How does a small protein grip a surface where charged side chains sit right beside greasy ones? That is the problem posed by this site on a TonB C-terminal domain-containing protein from Burkholderiales. Covering nonpolar surface is usually favorable, but pulling a charge out of water is costly unless it finds a partner.

The target sequence: MKIIQGLKRTARWLIGPVLAGCATTPPPAPAPRAVPVPPPAAAPGPQASPAAAAAPKPAALPAPKAVRSHDELRRQAAERLVMANPDRTYMTTAPTHLLTLVVLEVEVKADGSVKRVNVVRKPRYAPETLQMAIDAVHRAAPFGDVRRMPEPWRFTETFLFEEDMRFKPLTLN

The starting design, a 79-residue minibinder: SLVDRDENSQEGADVLKDPIVMILLKAKAGISVREDMKELFSVFSDKRIERFLYKEAEYYFLPEDIQILIDLYNKYKNQ

Backbone model:
């Protein structure tokens, strides 16, 4: 009986005033970059490594085309996932022994930028693949103008992760 | 037949999708899915598989992939 009990309590606390983020303190440029040294020295593979601060994007992707249907959106989004993530994707036929699956639903704004990423299926193995898939979505946005397609403006993609931690969108397999 | 109740599973509607994705991958690679389909029918009722294919699958799959799955379902449902 693997009861996922505690989940119910957490939902009500997440909305707290945690972080409108940014809120109010605009950064005065003077903030010295002392950041680099103090804390990370101790952590063994510290996650906040400086290199992780940016999710690098390859040279600018071509502008996406407007789409007129959910199928067009799904296809273009999958193509952009590959184009934006060349080092994290594979294009050979997906193996029958995958590392894991991740399923995301991506809601988009009218211009195809990301409105929200919903996790439909968490990975059962290699939990870091969830964030890798989410990051890949953000690198690939925008996904195309959706004003001419019927609502809801969203698509679902299944990320077929192989053992080397690269994915292929199911839509392109 | 607890597996037929997607609302009763901890992942809700996902329980059937995982094996169906694997069947689709094999079929597209030209690999036999006969044993996979037998296992699918041993775990899920015809009603549950049909509900997925005709009501739920468009959320996950392109129309041509759904048609592949429907053709496989019809080919194997009486075997």
């Amino acid at each position: 009986m693997k009861i996922i009990q505690g989940l119910k309590r957490t939902a009500r606390w997440l909305i707290g005033p945690v972080l409108a983020g940014c809120a109010t303190t605009p950064p005065p440029a003077p903030a010295p970059r002392a950041v680099p040294v103090p804390p990370p020295a101790a952590a063994p593979g510290p996650q906040a490594s400086p290199a992780a601060a940016a999710a690098p994007k390859p040279a600018a992707l071509p502008a996406p085309k407007a789409v007129r249907s959910h199928d067009e959106l799904r296809r273009q989004a999958a193509e952009r996932l590959v184009m934006a993530n060349p080092d994290r994707t594979y294009m050979t036929t997906a193996p029958t022994h995958l590392l894991t699956l991740v399923v995301l639903e991506v809601e988009v704004k009218a211009d195809g930028s990301v409105k929200r990423v919903n996790v439909v299926r968490k990975p059962r193995y290699a939990p870091e693949t969830l964030q890798m898939a989410i990051d890949a979505v953000h690198r690939a946005a925008p996904f195309g103008d959706v004003r001419r397609m019927p609502e809801p403006w969203r698509f679902t993609e299944t990320f077929l992760f192989e053992e080397d931690m690269r994915f292929k969108p199911l839509t392109l397999n | 037949s607890l597996v037929d109740r997607d609302e009763n599973s901890q992942e809700g509607a996902d329980v059937l999708k995982d094996p169906i994705v694997m069947i689709l991958l094999k079929a597209k690679a030209g690999i036999s899915v006969r044993e996979d389909m037998k296992e699918l029918f041993s775990v899920f009722s015809d009603k549950r598989i049909e509900r997925f294919l005709y009501k739920e699958a468009e959320y996950y799959f392109l129309p041509e992939d759904i048609q592949i799955l429907i053709d496989l379902y019809n080919k194997y449902k009486n075997q």

All structures here are computer models, and all effects on binding are predicted from them rather than measured. Each step alters the working design, meaning the best so far, and only improvements carry forward. Residues belong to the binder unless labeled as the target's.

Incorporating K28Q/L62W is predicted to reduce affinity sharply. K28 in helix 1 originally hydrogen-bonds to the backbone of target N173, while loop residue L62 nestles among target D71, R74, R75 and T171. The variant cannot be placed reliably. Tryptophan may be too bulky here, though either change could be responsible.

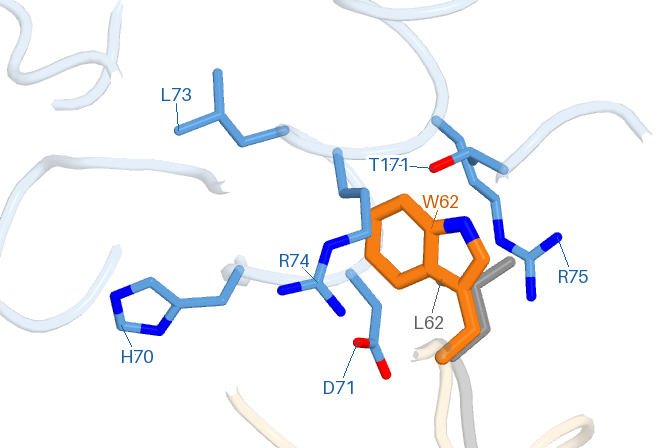
L62W near target D71, R74, R75 and T171, with the old side chain gray, the new one orange and target residues blue. Only one of the repeated predictions is pictured each time, with dashes for its possible hydrogen bonds; the discussion ignores those that don't recur across predictions.

Relative to the working design, M22R/Y60P makes the modeled interaction far weaker. M22 rests on target T96 and Y60 grazes target R74, V120 and T156, but their replacements yield no dependable arrangement. Proline could disrupt helix 3, and arginine could be unwelcome on a partly nonpolar surface.

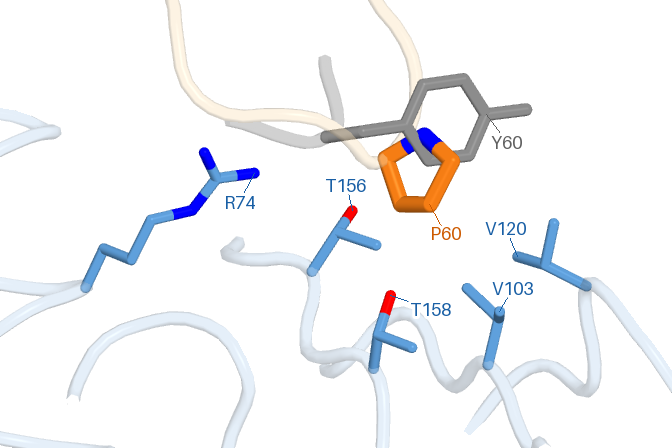
Y60P beside target R74, V103, V120 and T156.

For E11D/D14E, the prediction is much weaker binding. In helix 1, E11 has no lasting contact and D14 only brushes target V120 and R121. Both changes preserve charge, so these sparse contacts do not explain why the binder's placement becomes uncertain.

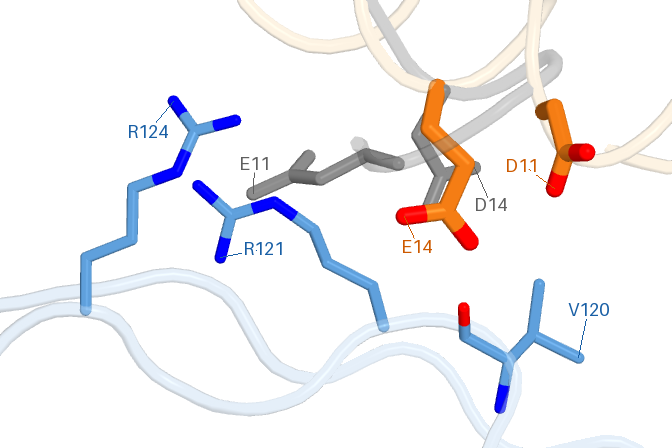
E11D/D14E with target V120, R121 and R124.

Introducing E64R is expected to cut affinity steeply. E64 in helix 4 forms a salt bridge with target R75. Reversing its charge plausibly turns attraction into repulsion, although the model is too uncertain to show new contacts.

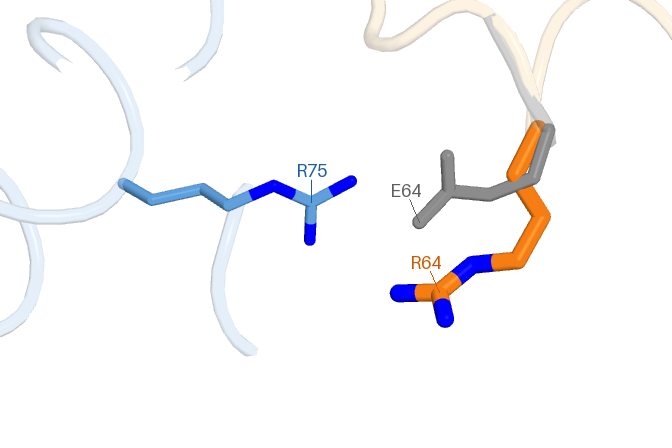
E64R beside target R75.

Against the same working design, E64F makes the predicted interaction far weaker. Again no trustworthy complex emerges. Since a neutral ring also fares badly, losing the acid that pairs with target R75 is the simplest explanation for both results.

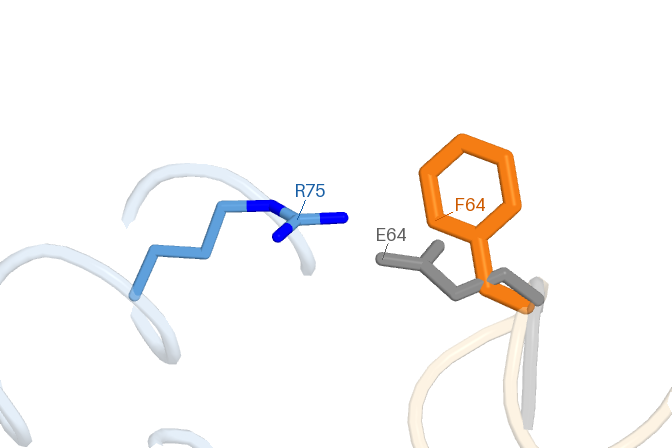
E64F beside target R75.

With R5L, predicted binding improves, and the change joins the working design. Neither side chain at this loop position holds a steady contact with the target. The binder shifts its seating, but the contacts leave the gain unexplained.

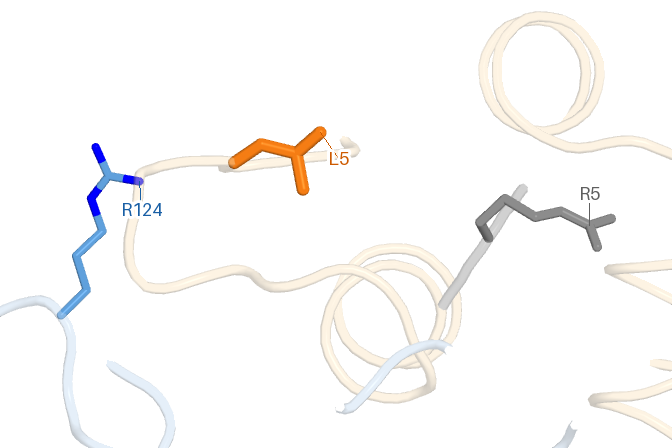
R5L with target R124.

Incorporating D18G is predicted to lower affinity greatly. D18 in helix 1 lies against target R121 and forms a salt bridge with it, whereas glycine merely skims target L101 and R121. Y59 also loses its packing against target T156. The missing charge pair probably matters, and glycine may loosen the helix as well.

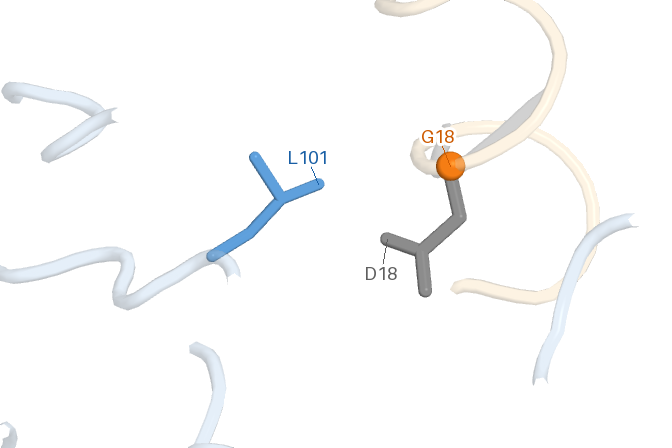
D18G near target L101.

Compared with the working design, P19M strengthens the modeled interaction and is kept. Proline has no regular partner, while methionine reaches target W13. As the binder resettles, D14 takes over from D18 in packing against target R121. A flexible nonpolar chain suits tryptophan's broad ring, and removing proline may also steady helix 1.

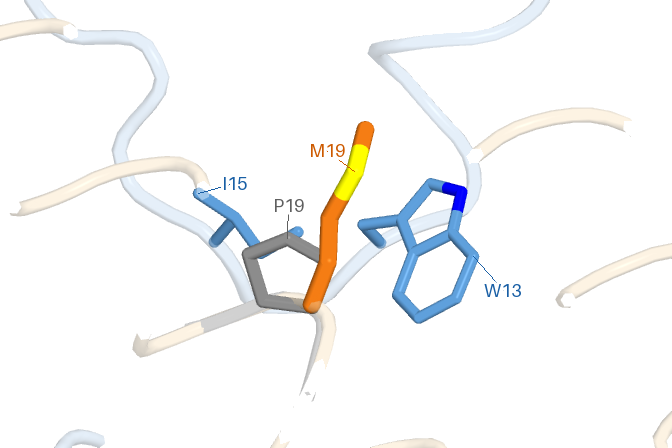
P19M near target W13 and I15.

For V3A/K17F, the prediction is tighter binding, and both changes carry forward. Position 3 makes no persistent contact either way. Position 17 trades a hydrogen bond to target T158 for packing against target L101, V103 and R121. Meanwhile L2 meets target L7, and Y59 gains a backbone hydrogen bond to target T156. Covering the nonpolar strand surface with a ring is a plausible benefit, though this step does not isolate it.

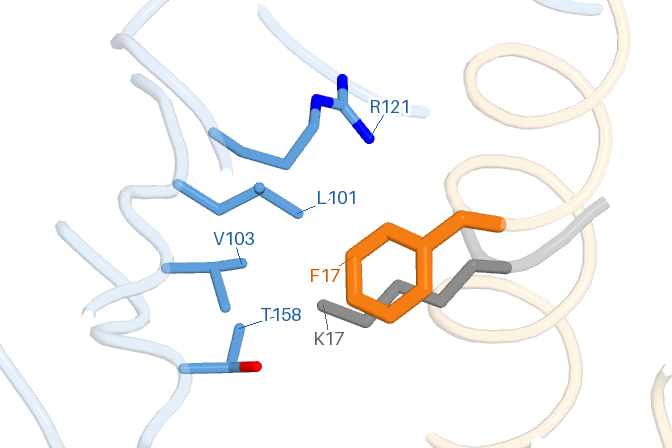
K17F among target L101, V103, R121 and T158.

Introducing L2D is expected to leave affinity about the same, so it is not adopted. This loop position lets go of target L7, and D14 loses its salt bridge to target R121. Both contacts appear dispensable.

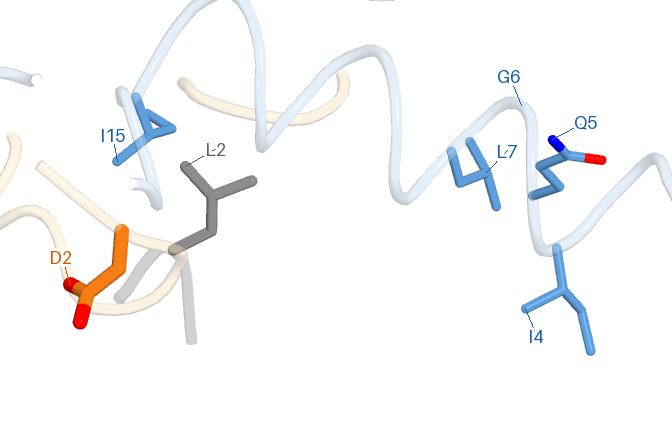
L2D with target I4, L7 and I15.

Relative to the working design, Y60L weakens the computed interaction. Y60 by now packs against target V103, which leucine only grazes. V21 picks up target L101, but the losses include Y59's hydrogen bond to target E105. Leucine may be too short or the wrong shape to support helix 3 here.

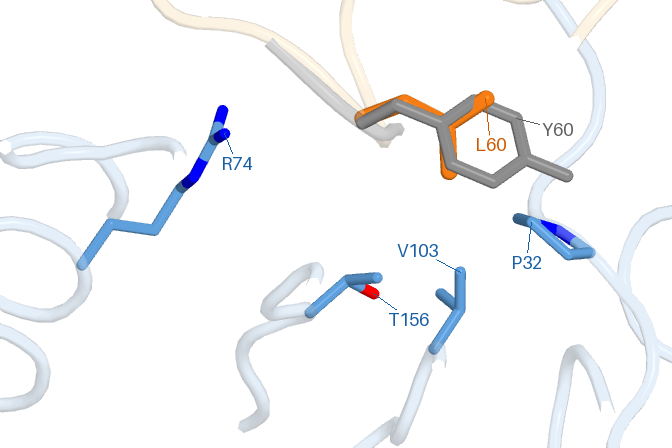
Y60L near target R74, V103 and T156.

With Q10E, predicted binding is essentially unchanged. Neither residue at this helix 1 position engages the target consistently. D14's salt bridge to target R121 and F17's contact with target L101 slip away at no evident cost.

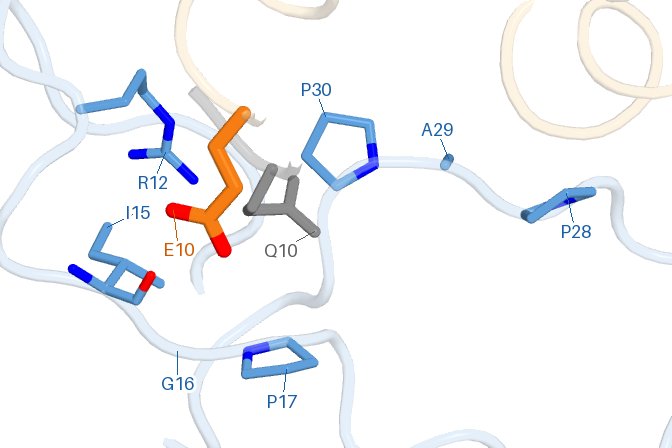
Q10E with target R12, I15, P17 and P28.

Incorporating Q10Y/K28T is predicted to make little difference to affinity. Position 10 still lacks a partner. K28 packs against target N173 and bonds to its backbone, and threonine keeps a hydrogen bond to that residue, which may suffice. Small rearrangements also bring L25 against target A94 and N173.

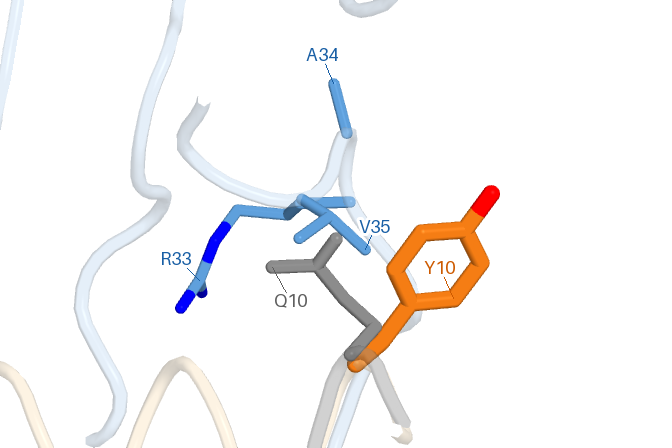
Q10Y with target R33, A34 and V35.

Against the working design, Y60F makes the modeled interaction neither stronger nor weaker. Phenylalanine preserves the packing against target V103 and adds a backbone hydrogen bond to target R74. Set beside the leucine result, this suggests that the ring matters more than tyrosine's hydroxyl.

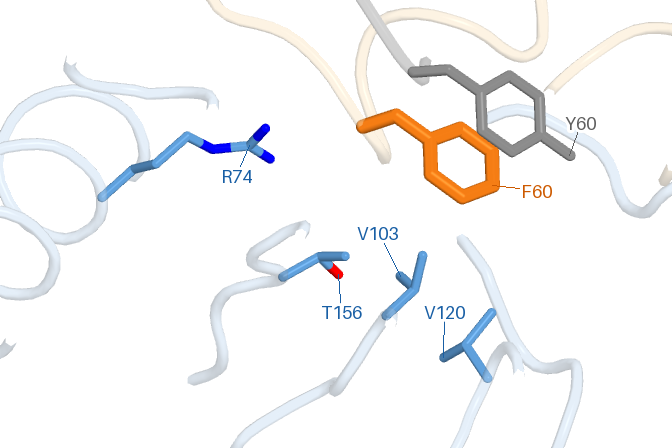
Y60F among target R74, V103, V120 and T156.

For L24F/P63R, the prediction is about equal binding. Phenylalanine turns a glancing touch on target L170 into real packing, while arginine keeps proline's contact with target D71 and adds a backbone hydrogen bond. F17 loses target L101, however, which may offset the gains.

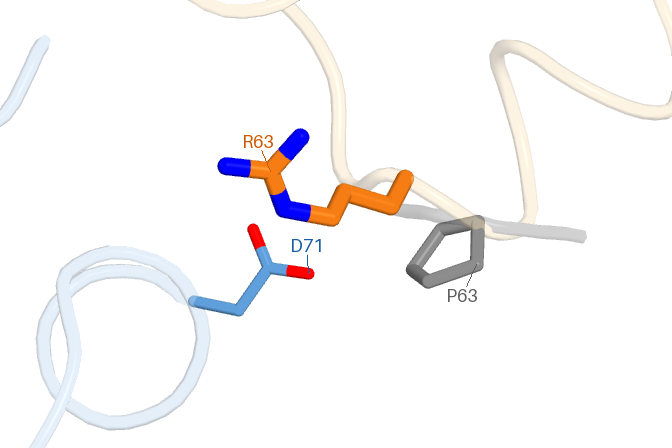
P63R beside target D71.

Introducing F17K/L24V is expected to reduce affinity severely. Where F17 covers target L101, V103 and R121, lysine scarcely reaches target V103 and T158. Valine gives up L24's faint contact with target L170, and L25 comes away from target L98. Losing the ring is the likelier cause, in line with V3A/K17F, but valine's poor fit in helices could contribute.

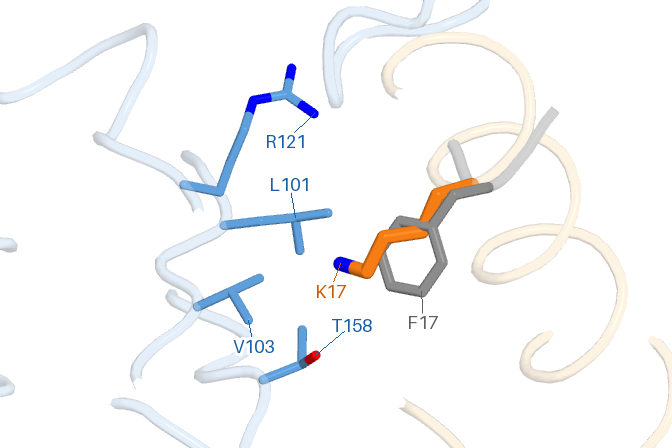
F17K among target L101, V103, R121 and T158.

Compared with the working design, M22F/P63E leaves the computed interaction about as strong. Phenylalanine lies against target W13 and T96, just as methionine does. Glutamate replaces proline's packing against target D71 with a backbone hydrogen bond, but brings like charges together, so the effects may cancel.

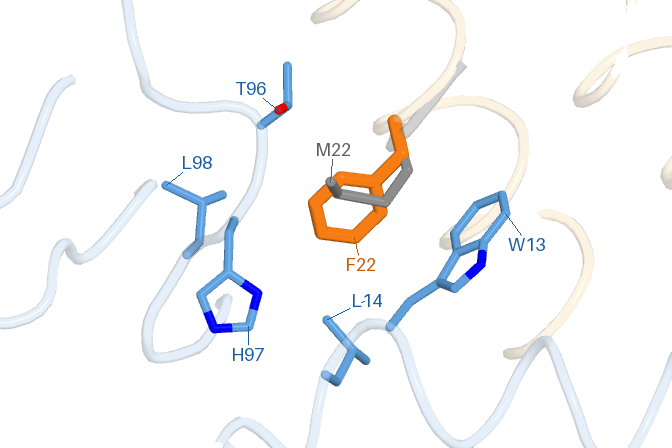
M22F near target W13, L14, T96 and L98.

With F17Y/L62S, predicted binding weakens. Tyrosine keeps target V103 and hydrogen-bonds to target T158, but no longer packs against target L101 or R121. Serine retains only a light touch on target D71 and R74, and E64's salt bridge to target R75 disappears. Lost packing at either position could account for the decline.

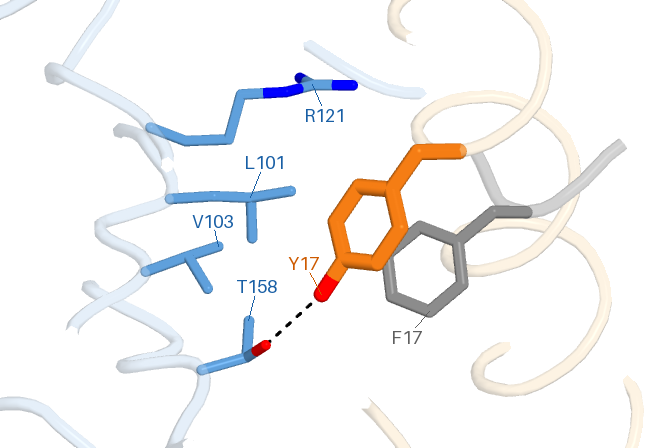
F17Y among target L101, V103, R121 and T158.

The best design overall carries V3A/R5L/K17F/P19M. Its interface is modeled with confidence, and it is predicted to bind far better than the start.

Its sequence: SLADLDENSQEGADVLFDMIVMILLKAKAGISVREDMKELFSVFSDKRIERFLYKEAEYYFLPEDIQILIDLYNKYKNQ

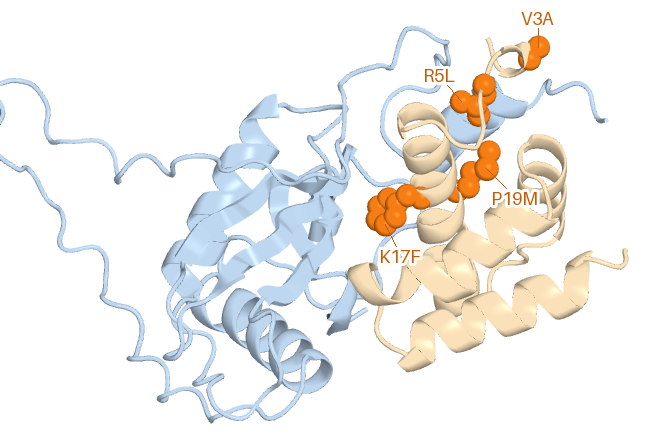
The final complex, with the target pale blue, the binder pale orange and side chains that differ from the start as orange spheres.

For this target, the predictions favor nonpolar packing flanked by well-placed acids. The clearest evidence supports D18 and E64 facing target R121 and R75, methionine at 19 against target W13, and an aromatic ring at 60 against target V103. Paired changes point, less directly, to phenylalanine at 17 over target L101 and V103, and to leucine at 62 beside target R74 and R75. Y59 supplies hydrogen bonds throughout the middle of the interface but is never varied, and leucine is preferred to arginine at 5 for reasons the contacts do not reveal.

Positions 2 and 10 look permissive, and phenylalanine at 22 or 24, threonine at 28 and either charge at 63 are tolerated in the pairs tried. The predictions argue against removing the acids at 18 and 64 or the ring at 60 and, more tentatively, against lysine at 17 or a much larger or smaller side chain at 62.